# Reshaping an antibody against a histidine kinase

The surface under this antibody was mostly helical, with aromatic and small nonpolar side chains lying beside a polar, charged stretch. It belonged to a histidine kinase, and the sequence used may represent just one domain. All structures and binding outcomes here were computed, and none was measured.

Target sequence: MSDAPLERRELLHQLRNRLNVMGFALYALRSDSSKPMETLRSAHQSATALLNQLGEQERAAERGQDAPTDAASRDTVGN

Starting antibody Fv: VH: EVQLVQSGAEVKKPGSSVKVSCKASGGTLSNYLVSWVRQAPGQGLEWMGGILPIYGIANYAQKFQGRVTITADESTSTAYMELSSLRSEDTAVYYCARDGPHLLYLDIWGQGTLVTVSS VL: NFMLTQPHSVSESPGKTVTISCTRSSGSIGDNSVYWYQQRPGSAPTTVIYRDSERPSGVPDRFSGSIDSSSNSASLTISGLKTEDEADYYCQSGDDSRYQAVFGGGTKLTVL

A model of the two together, with the target as the first chain:
């Protein structure tokens, strides 16, 4: 059975890939300024920002596990 | 085993166009991004653009916008890249690549197509 | 819209360890996965590291990848260096604003 942190990391990667496919299509349709399209862009941007925040939290937790001496030192900007 | 087989080498004159094909065998292109990447002699890899064949949606790098057209025929599992108004600096090996489980991870590469532009 | 900067060349003796850096110019290196490709002369690139640190089947475990957020860079490390490792190495990541692949400039590895 997979380690719980590893399963969460894999789910975050899969979710990011799904959002990236949506982003590719939305970027290709960037000239469409209809209200439904603007709503999709906004929702996609918000979902991406939340995923970046979750990714940052996951990397910070992993550094805390792996950081040897100075566990209080955080020197990364996460996703 | 998916393989990408590209059309053969071409010699072109300045001002003409070239169209390179990329056919998947042993698999499909349908739900994958197909990218085109070129490499001039002695130079690095340069992403030109990509297409999602199932939707017919393509994006291009700004440098090639207006000169490159990327298309796909899902029924034959073939993608195409056409570069117009050729110049000598367009002499390069042109690769197609299919992404893997993640967008813009270029997992499977074609063998490359040398396009030589000479006067 | 960012750049990935790699050293132009690195060299090292067989059996030693080499590290090739890949520094992102703007935005966070951690925003997108980093891929590493090996290219031998006359051949198409092949993947040696995907998703920052994972190895495809058939790639020896002496190839490893890592991310350093403090320097905003990725690294490819090849330990137990062999003469067949002599090749060009490219890092690559995605651009979230335009959904395009961005390659580093490439690093020529020479094994003395």

HC and LC mark the antibody's heavy and light chains, and residues without a prefix belong to the target. Numbering runs sequentially along each chain. Each variant was built on, and compared with, the best design so far, called the baseline.

## LC R98K

LC R98, in CDR-L3, rested against Y27 and was replaced by lysine. The predicted effect on binding was negligible. Lysine still met Y27 as the antibody shifted, so either long, positive side chain apparently served. Arginine stayed.

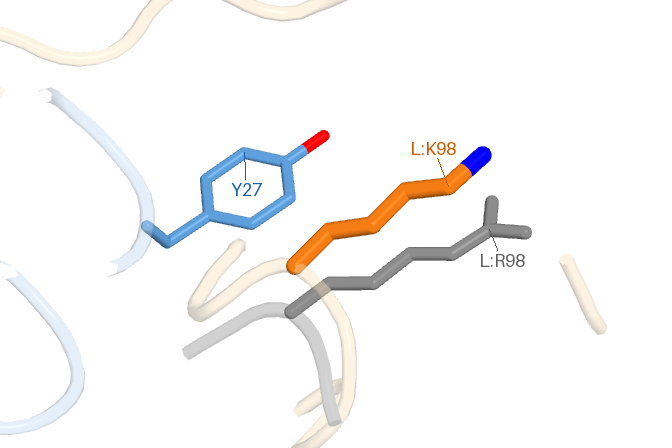
LC R98K beside Y27, with the old side chain in gray, the new one in orange and the target in blue. The close-ups each come from a single predicted structure, whose polar contacts are dashed; the text counts only contacts that most of the models share.

## LC Y99Q

Next door, LC Y99 lay against G23, F24 and Y27. The glutamine form was predicted to perform far worse than the baseline. It could not be placed reliably on the target, perhaps because a flexible amide was a poor substitute for a broad ring on this nonpolar patch.

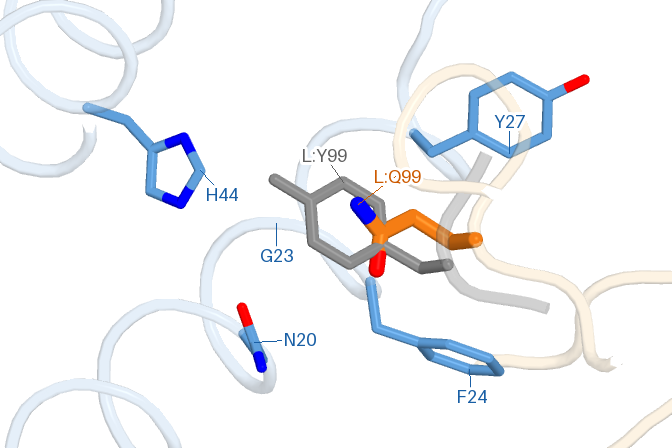
LC Y99Q with N20, G23, F24, Y27 and H44.

## HC P101E

HC P101, in CDR-H3, only grazed N17. Assessed with glutamate there, the binder was predicted to perform like the baseline. The complex rearranged, the new residue's backbone hydrogen-bonded to N17, and LC D96 formed a salt bridge with R16. These contacts brought no evident advantage, and proline stayed.

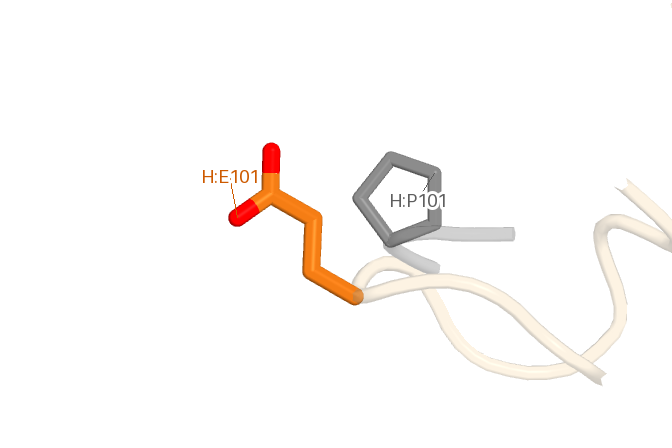
HC P101E, with no target residue near enough to draw.

## LC Q100I

Isoleucine replaced LC Q100, a CDR-L3 residue that brushed Y27. The computed effect on binding was strongly unfavorable, and no dependable bound arrangement emerged. So faint a contact did not explain the loss; glutamine may have supported the loop's shape.

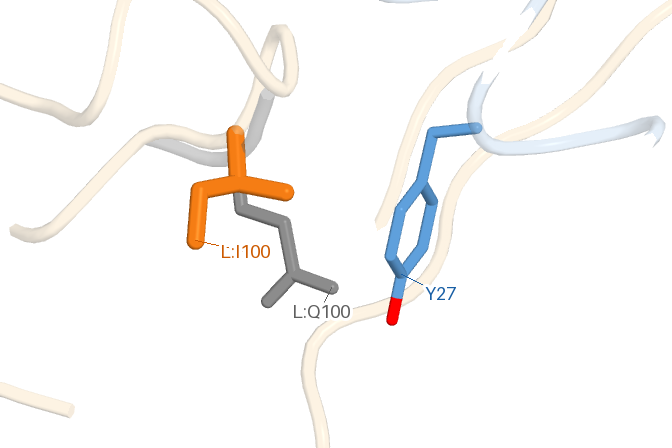
LC Q100I near Y27, with the variant overlaid on the baseline's bound position.

## HC Y55I and LC S97I

Two isoleucines came in together. HC Y55, in CDR-H2, had no lasting target contact, while LC S97, in CDR-L3, skimmed Y27. Against the target, this form was predicted to do better, and it became the baseline.

HC I55 lightly touched A25, and LC I97 still skimmed Y27. As the antibody moved, HC I57 traded F24 for L29. The benefit may have come from that reseating, but this comparison could not separate the replacements.

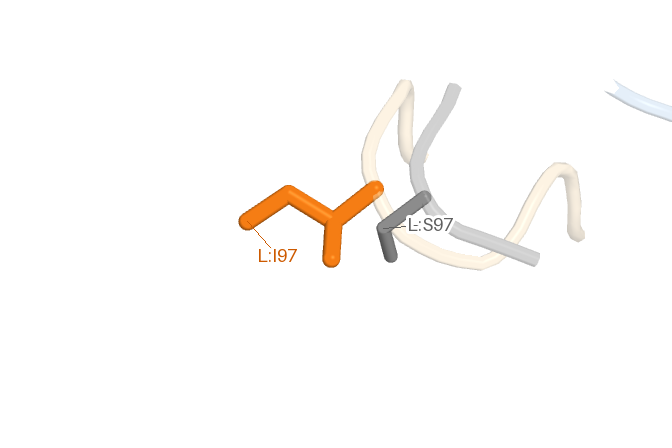
LC S97I, with no target residue within drawing range.

## HC P101N

By now, the backbone of HC P101 hydrogen-bonded to N17. With asparagine there, the binder matched the baseline in predicted binding. The bond survived a shift in position, although HC L103 lost contact with F24. A backbone contact might explain why proline, glutamate and asparagine fared alike. Proline was kept.

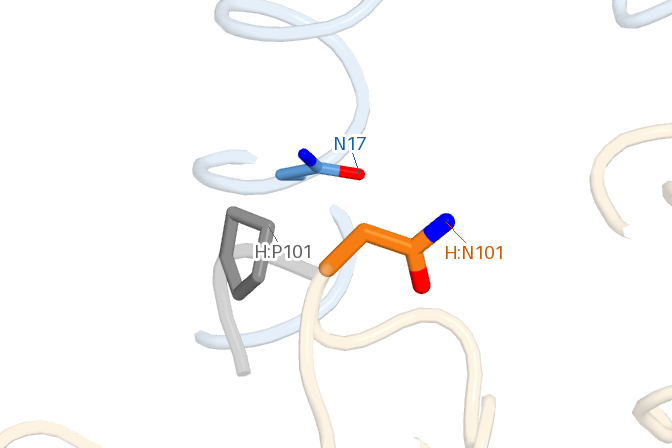
HC P101N beside N17.

## HC H102D

HC H102, in CDR-H3, leaned on H13 and N79 before its replacement by aspartate. The modelled effect on binding was favorable, and the variant became the baseline. Aspartate lay against N17 and hydrogen-bonded to it, while the antibody moved and HC L103 lost its backbone bond to that residue. A compact, negative hydrogen-bond acceptor may have suited this polar stretch better.

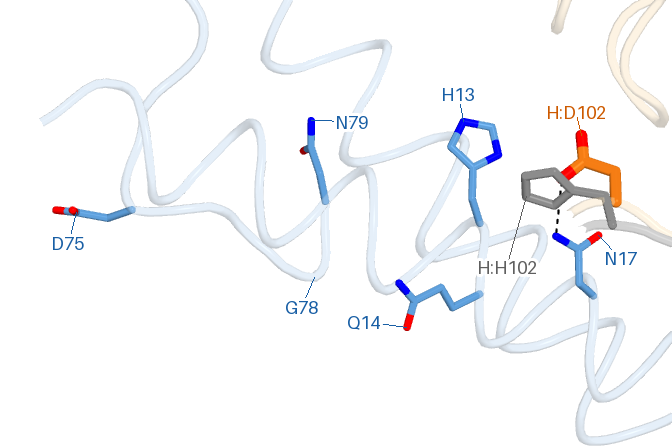
HC H102D with H13, Q14, N17, D75, G78 and N79.

## LC G94T

LC G94, in CDR-L3, made no consistent contact with the target. The threonine form performed better than the baseline in the prediction and was carried forward.

Threonine itself only grazed N20, but the interface reorganized. HC I57 reached A28, HC L103 regained its backbone bond to N17, and the backbone of LC G30 bonded to R59, while HC D102 lost its hold on N17. Threonine may have acted indirectly, by restraining a loop that glycine left flexible.

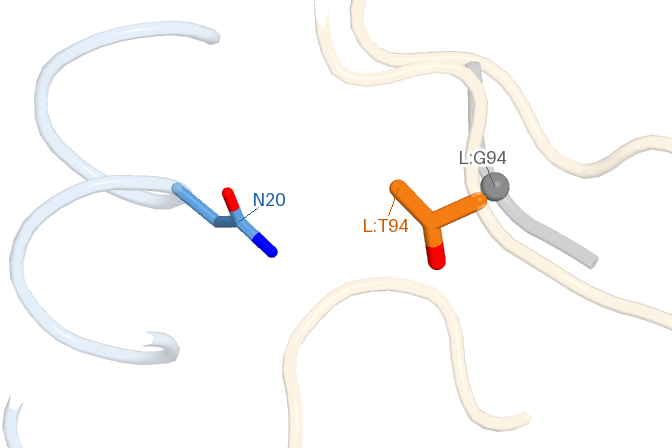
LC G94T near N20.

## LC N32T

LC N32, in CDR-L1, hydrogen-bonded to N20. Assessed with threonine there, the binder was predicted to underperform the baseline. Threonine found no stable partner, and the antibody shifted. LC D31 lost its contact with N52 and its salt bridge to R59, and LC D96 lost its bridge to R16. The shorter, branched side chain probably could not reach N20.

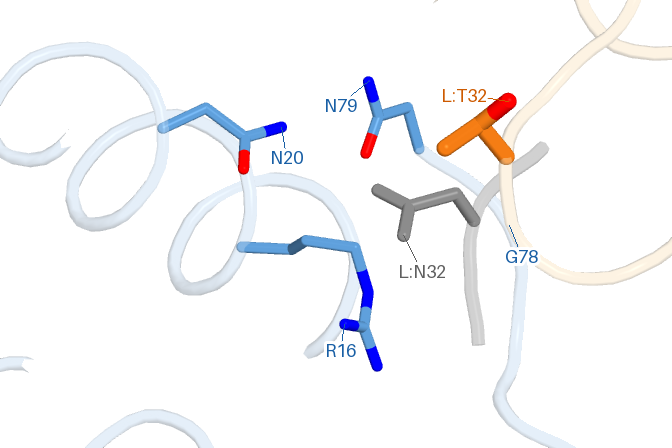
LC N32T with R16, N20, G78 and N79.

## HC I55Y

HC I55 had no persistent target contact at this stage and was changed back to tyrosine. The predicted effect was essentially null. Tyrosine also stayed clear of the target, while HC I57 exchanged A28 for F24. This suggested that LC S97I had mattered more in the earlier pair, although the background had since changed. Isoleucine remained.

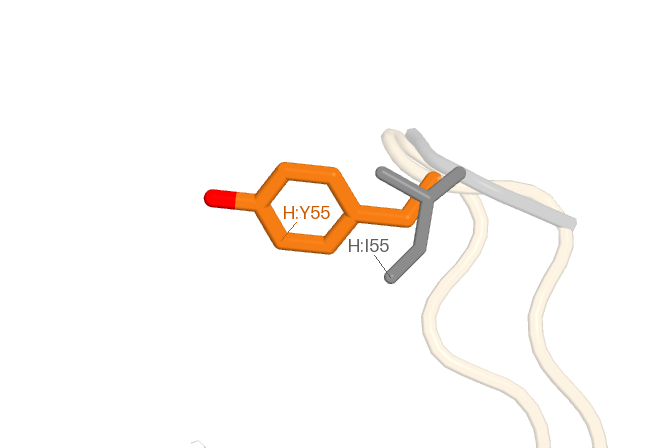
HC I55Y, with no target residue close enough to show.

## LC Y99L

LC Y99 now covered N20, G23 and F24. Against the target, the leucine form was computed to perform far worse than the baseline. Leucine touched the same residues from a shifted position, so the contacts alone did not explain the drop. The patch seemed to need a flat aromatic ring, beyond simple hydrophobicity.

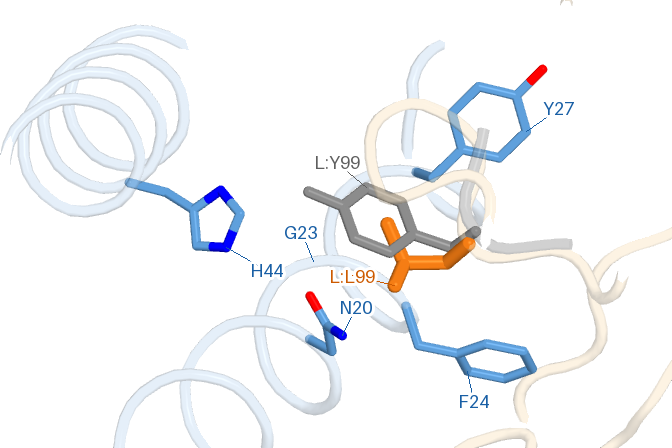
LC Y99L among N20, G23, F24, Y27 and H44.

## LC R51Y

LC R51, in CDR-L2, formed a salt bridge with E10 and lay against H13. With tyrosine there, the binder was predicted to perform like the baseline, which kept arginine.

Tyrosine contacted E10, H13 and Q14 and made a backbone hydrogen bond with H13. Elsewhere, gains such as a bond from LC Y35 to N17 came with losses such as that from HC P101 to N17. The new packing may have offset the missing charge pair.

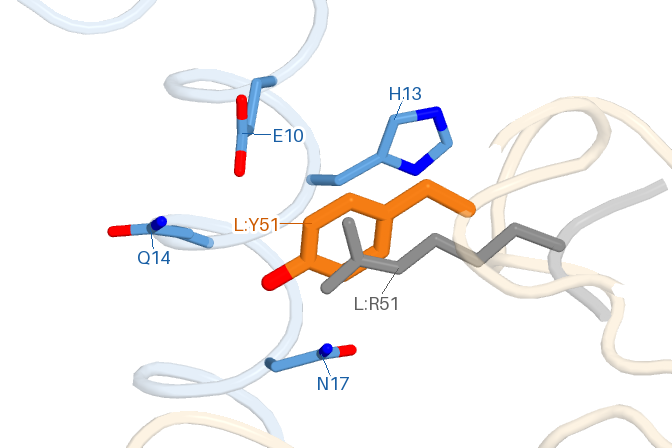
LC R51Y with E10, H13, Q14 and N17.

## LC R51S

Serine then replaced the same arginine, the partner of E10 and H13. The predicted effect on binding was unfavorable. Serine held neither residue, suggesting that this position needed a side chain large enough to reach the helix.

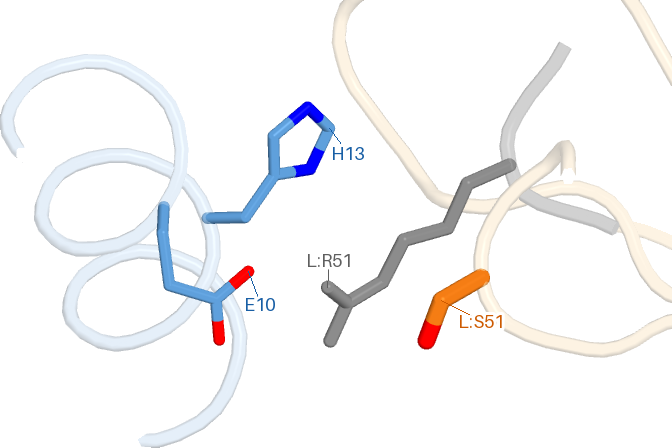
LC R51S with E10 and H13.

## LC N32E and LC D96E

Glutamates replaced both LC N32, which bonded to N20, and LC D96, the CDR-L3 salt-bridge partner of R16. This form was on a par with the baseline in predicted binding and was not adopted. LC E32 kept the N20 bond and paired with R16, while LC E96 disengaged. The salt bridge had changed loops, which plausibly balanced the outcome.

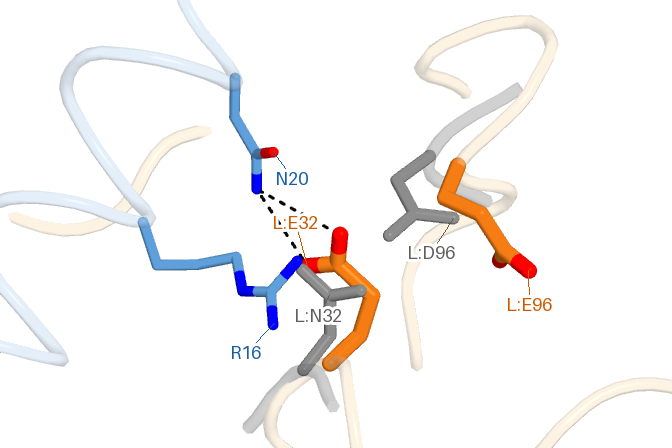
LC N32E and LC D96E with R16 and N20.

## LC G30Y

LC G30, in CDR-L1, bonded to R59 through its backbone. Assessed with tyrosine there, the binder fell below the baseline in modelled binding. The ring touched R9, G55, E58 and R59, and its loop neighbors gained contacts. However, the backbone bond disappeared, LC D31 left N52, and LC R51 left H13. The added contacts apparently did not repay those losses.

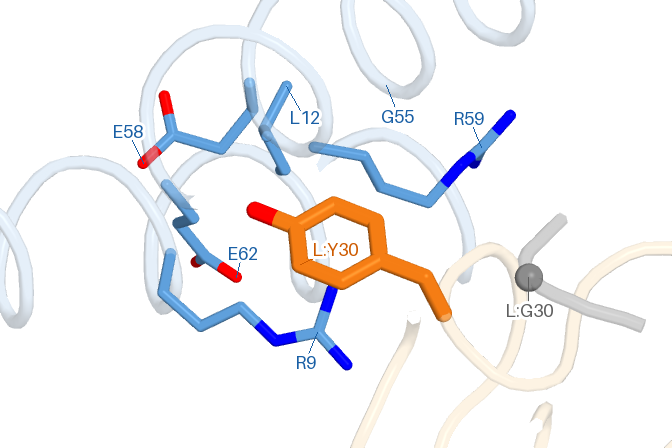
LC G30Y with R9, L12, G55, E58, R59 and E62.

## HC D102R and LC G30A

Arginine replaced HC D102, which by then only brushed N17, and alanine replaced LC G30, the backbone partner of R59. Their joint effect on binding was predicted to be unfavorable. In the shifted complex, arginine had no regular partner, and alanine touched R59 without the hydrogen bond. The charge reversal, the loss of glycine or both could have been responsible.

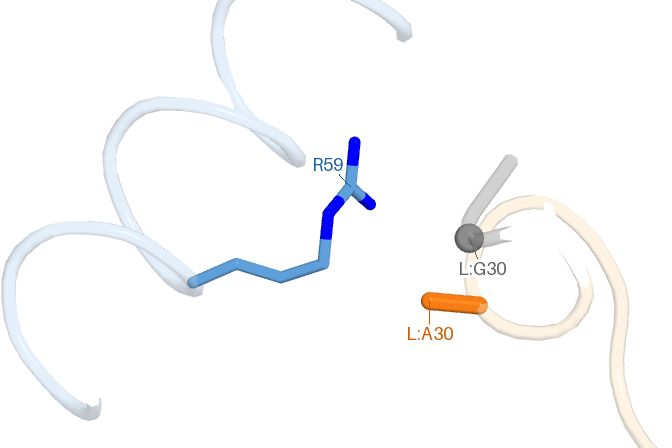
LC G30A beside R59.

## LC Y99F

Phenylalanine replaced LC Y99 over N20, G23 and F24, removing only the hydroxyl. This form was predicted to perform about as well as the baseline, and tyrosine stayed. Phenylalanine kept those contacts and added H44. Set beside glutamine and leucine, it suggested that the ring mattered and the hydroxyl was dispensable.

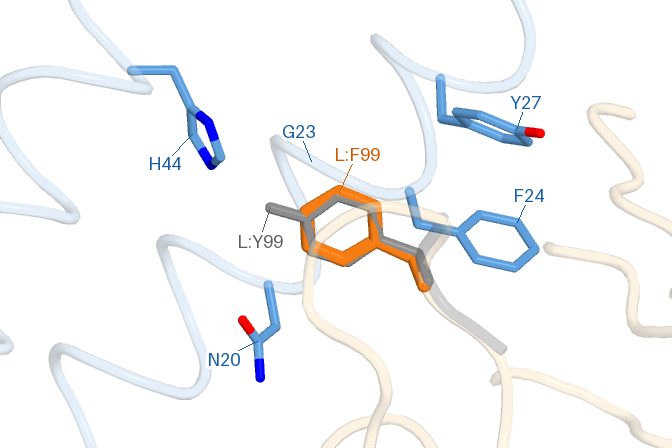
LC Y99F with N20, G23, F24, Y27 and H44.

## HC Y55I, HC H102D, LC G94T and LC S97I together

The best design carried these four replacements. Its predicted binding was far better than the starting antibody's, with moderate confidence in the modelled interface.

Final design: VH: EVQLVQSGAEVKKPGSSVKVSCKASGGTLSNYLVSWVRQAPGQGLEWMGGILPIIGIANYAQKFQGRVTITADESTSTAYMELSSLRSEDTAVYYCARDGPDLLYLDIWGQGTLVTVSS VL: NFMLTQPHSVSESPGKTVTISCTRSSGSIGDNSVYWYQQRPGSAPTTVIYRDSERPSGVPDRFSGSIDSSSNSASLTISGLKTEDEADYYCQSTDDIRYQAVFGGGTKLTVL

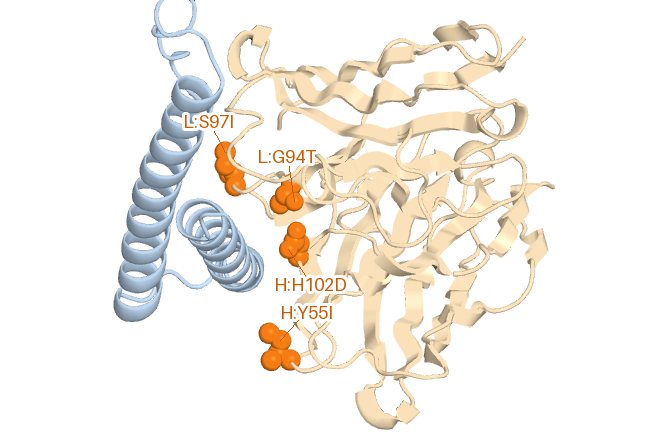
The whole final complex, with the target in pale blue, the antibody in pale orange and side chains changed from the start as orange spheres.

## What the predictions favored

The predictions favored nonpolar cover from V21 to L29. HC L33, HC L52 and HC L103 gathered around F24, HC I57 covered A28 and L29, and HC N59 bonded to the target's backbone. The clearest requirement was an aromatic ring at LC 99, while either arginine or lysine served at LC 98 beside Y27.

Along the polar surface, they favored a large side chain at LC 51, a hydrogen-bonding group at LC 32 able to reach N20, acidic partners for R16 and R59, and glycine at LC 30. Aspartate at HC 102, threonine at LC 94 and probably isoleucine at LC 97 helped despite little direct contact in the final complex. HC 55 and HC 101 tolerated the alternatives tried.

The predictions argued against removing the ring at LC 99, placing short side chains at LC 51 or LC 32, adding bulk at LC 30, and exchanging LC Q100 for isoleucine.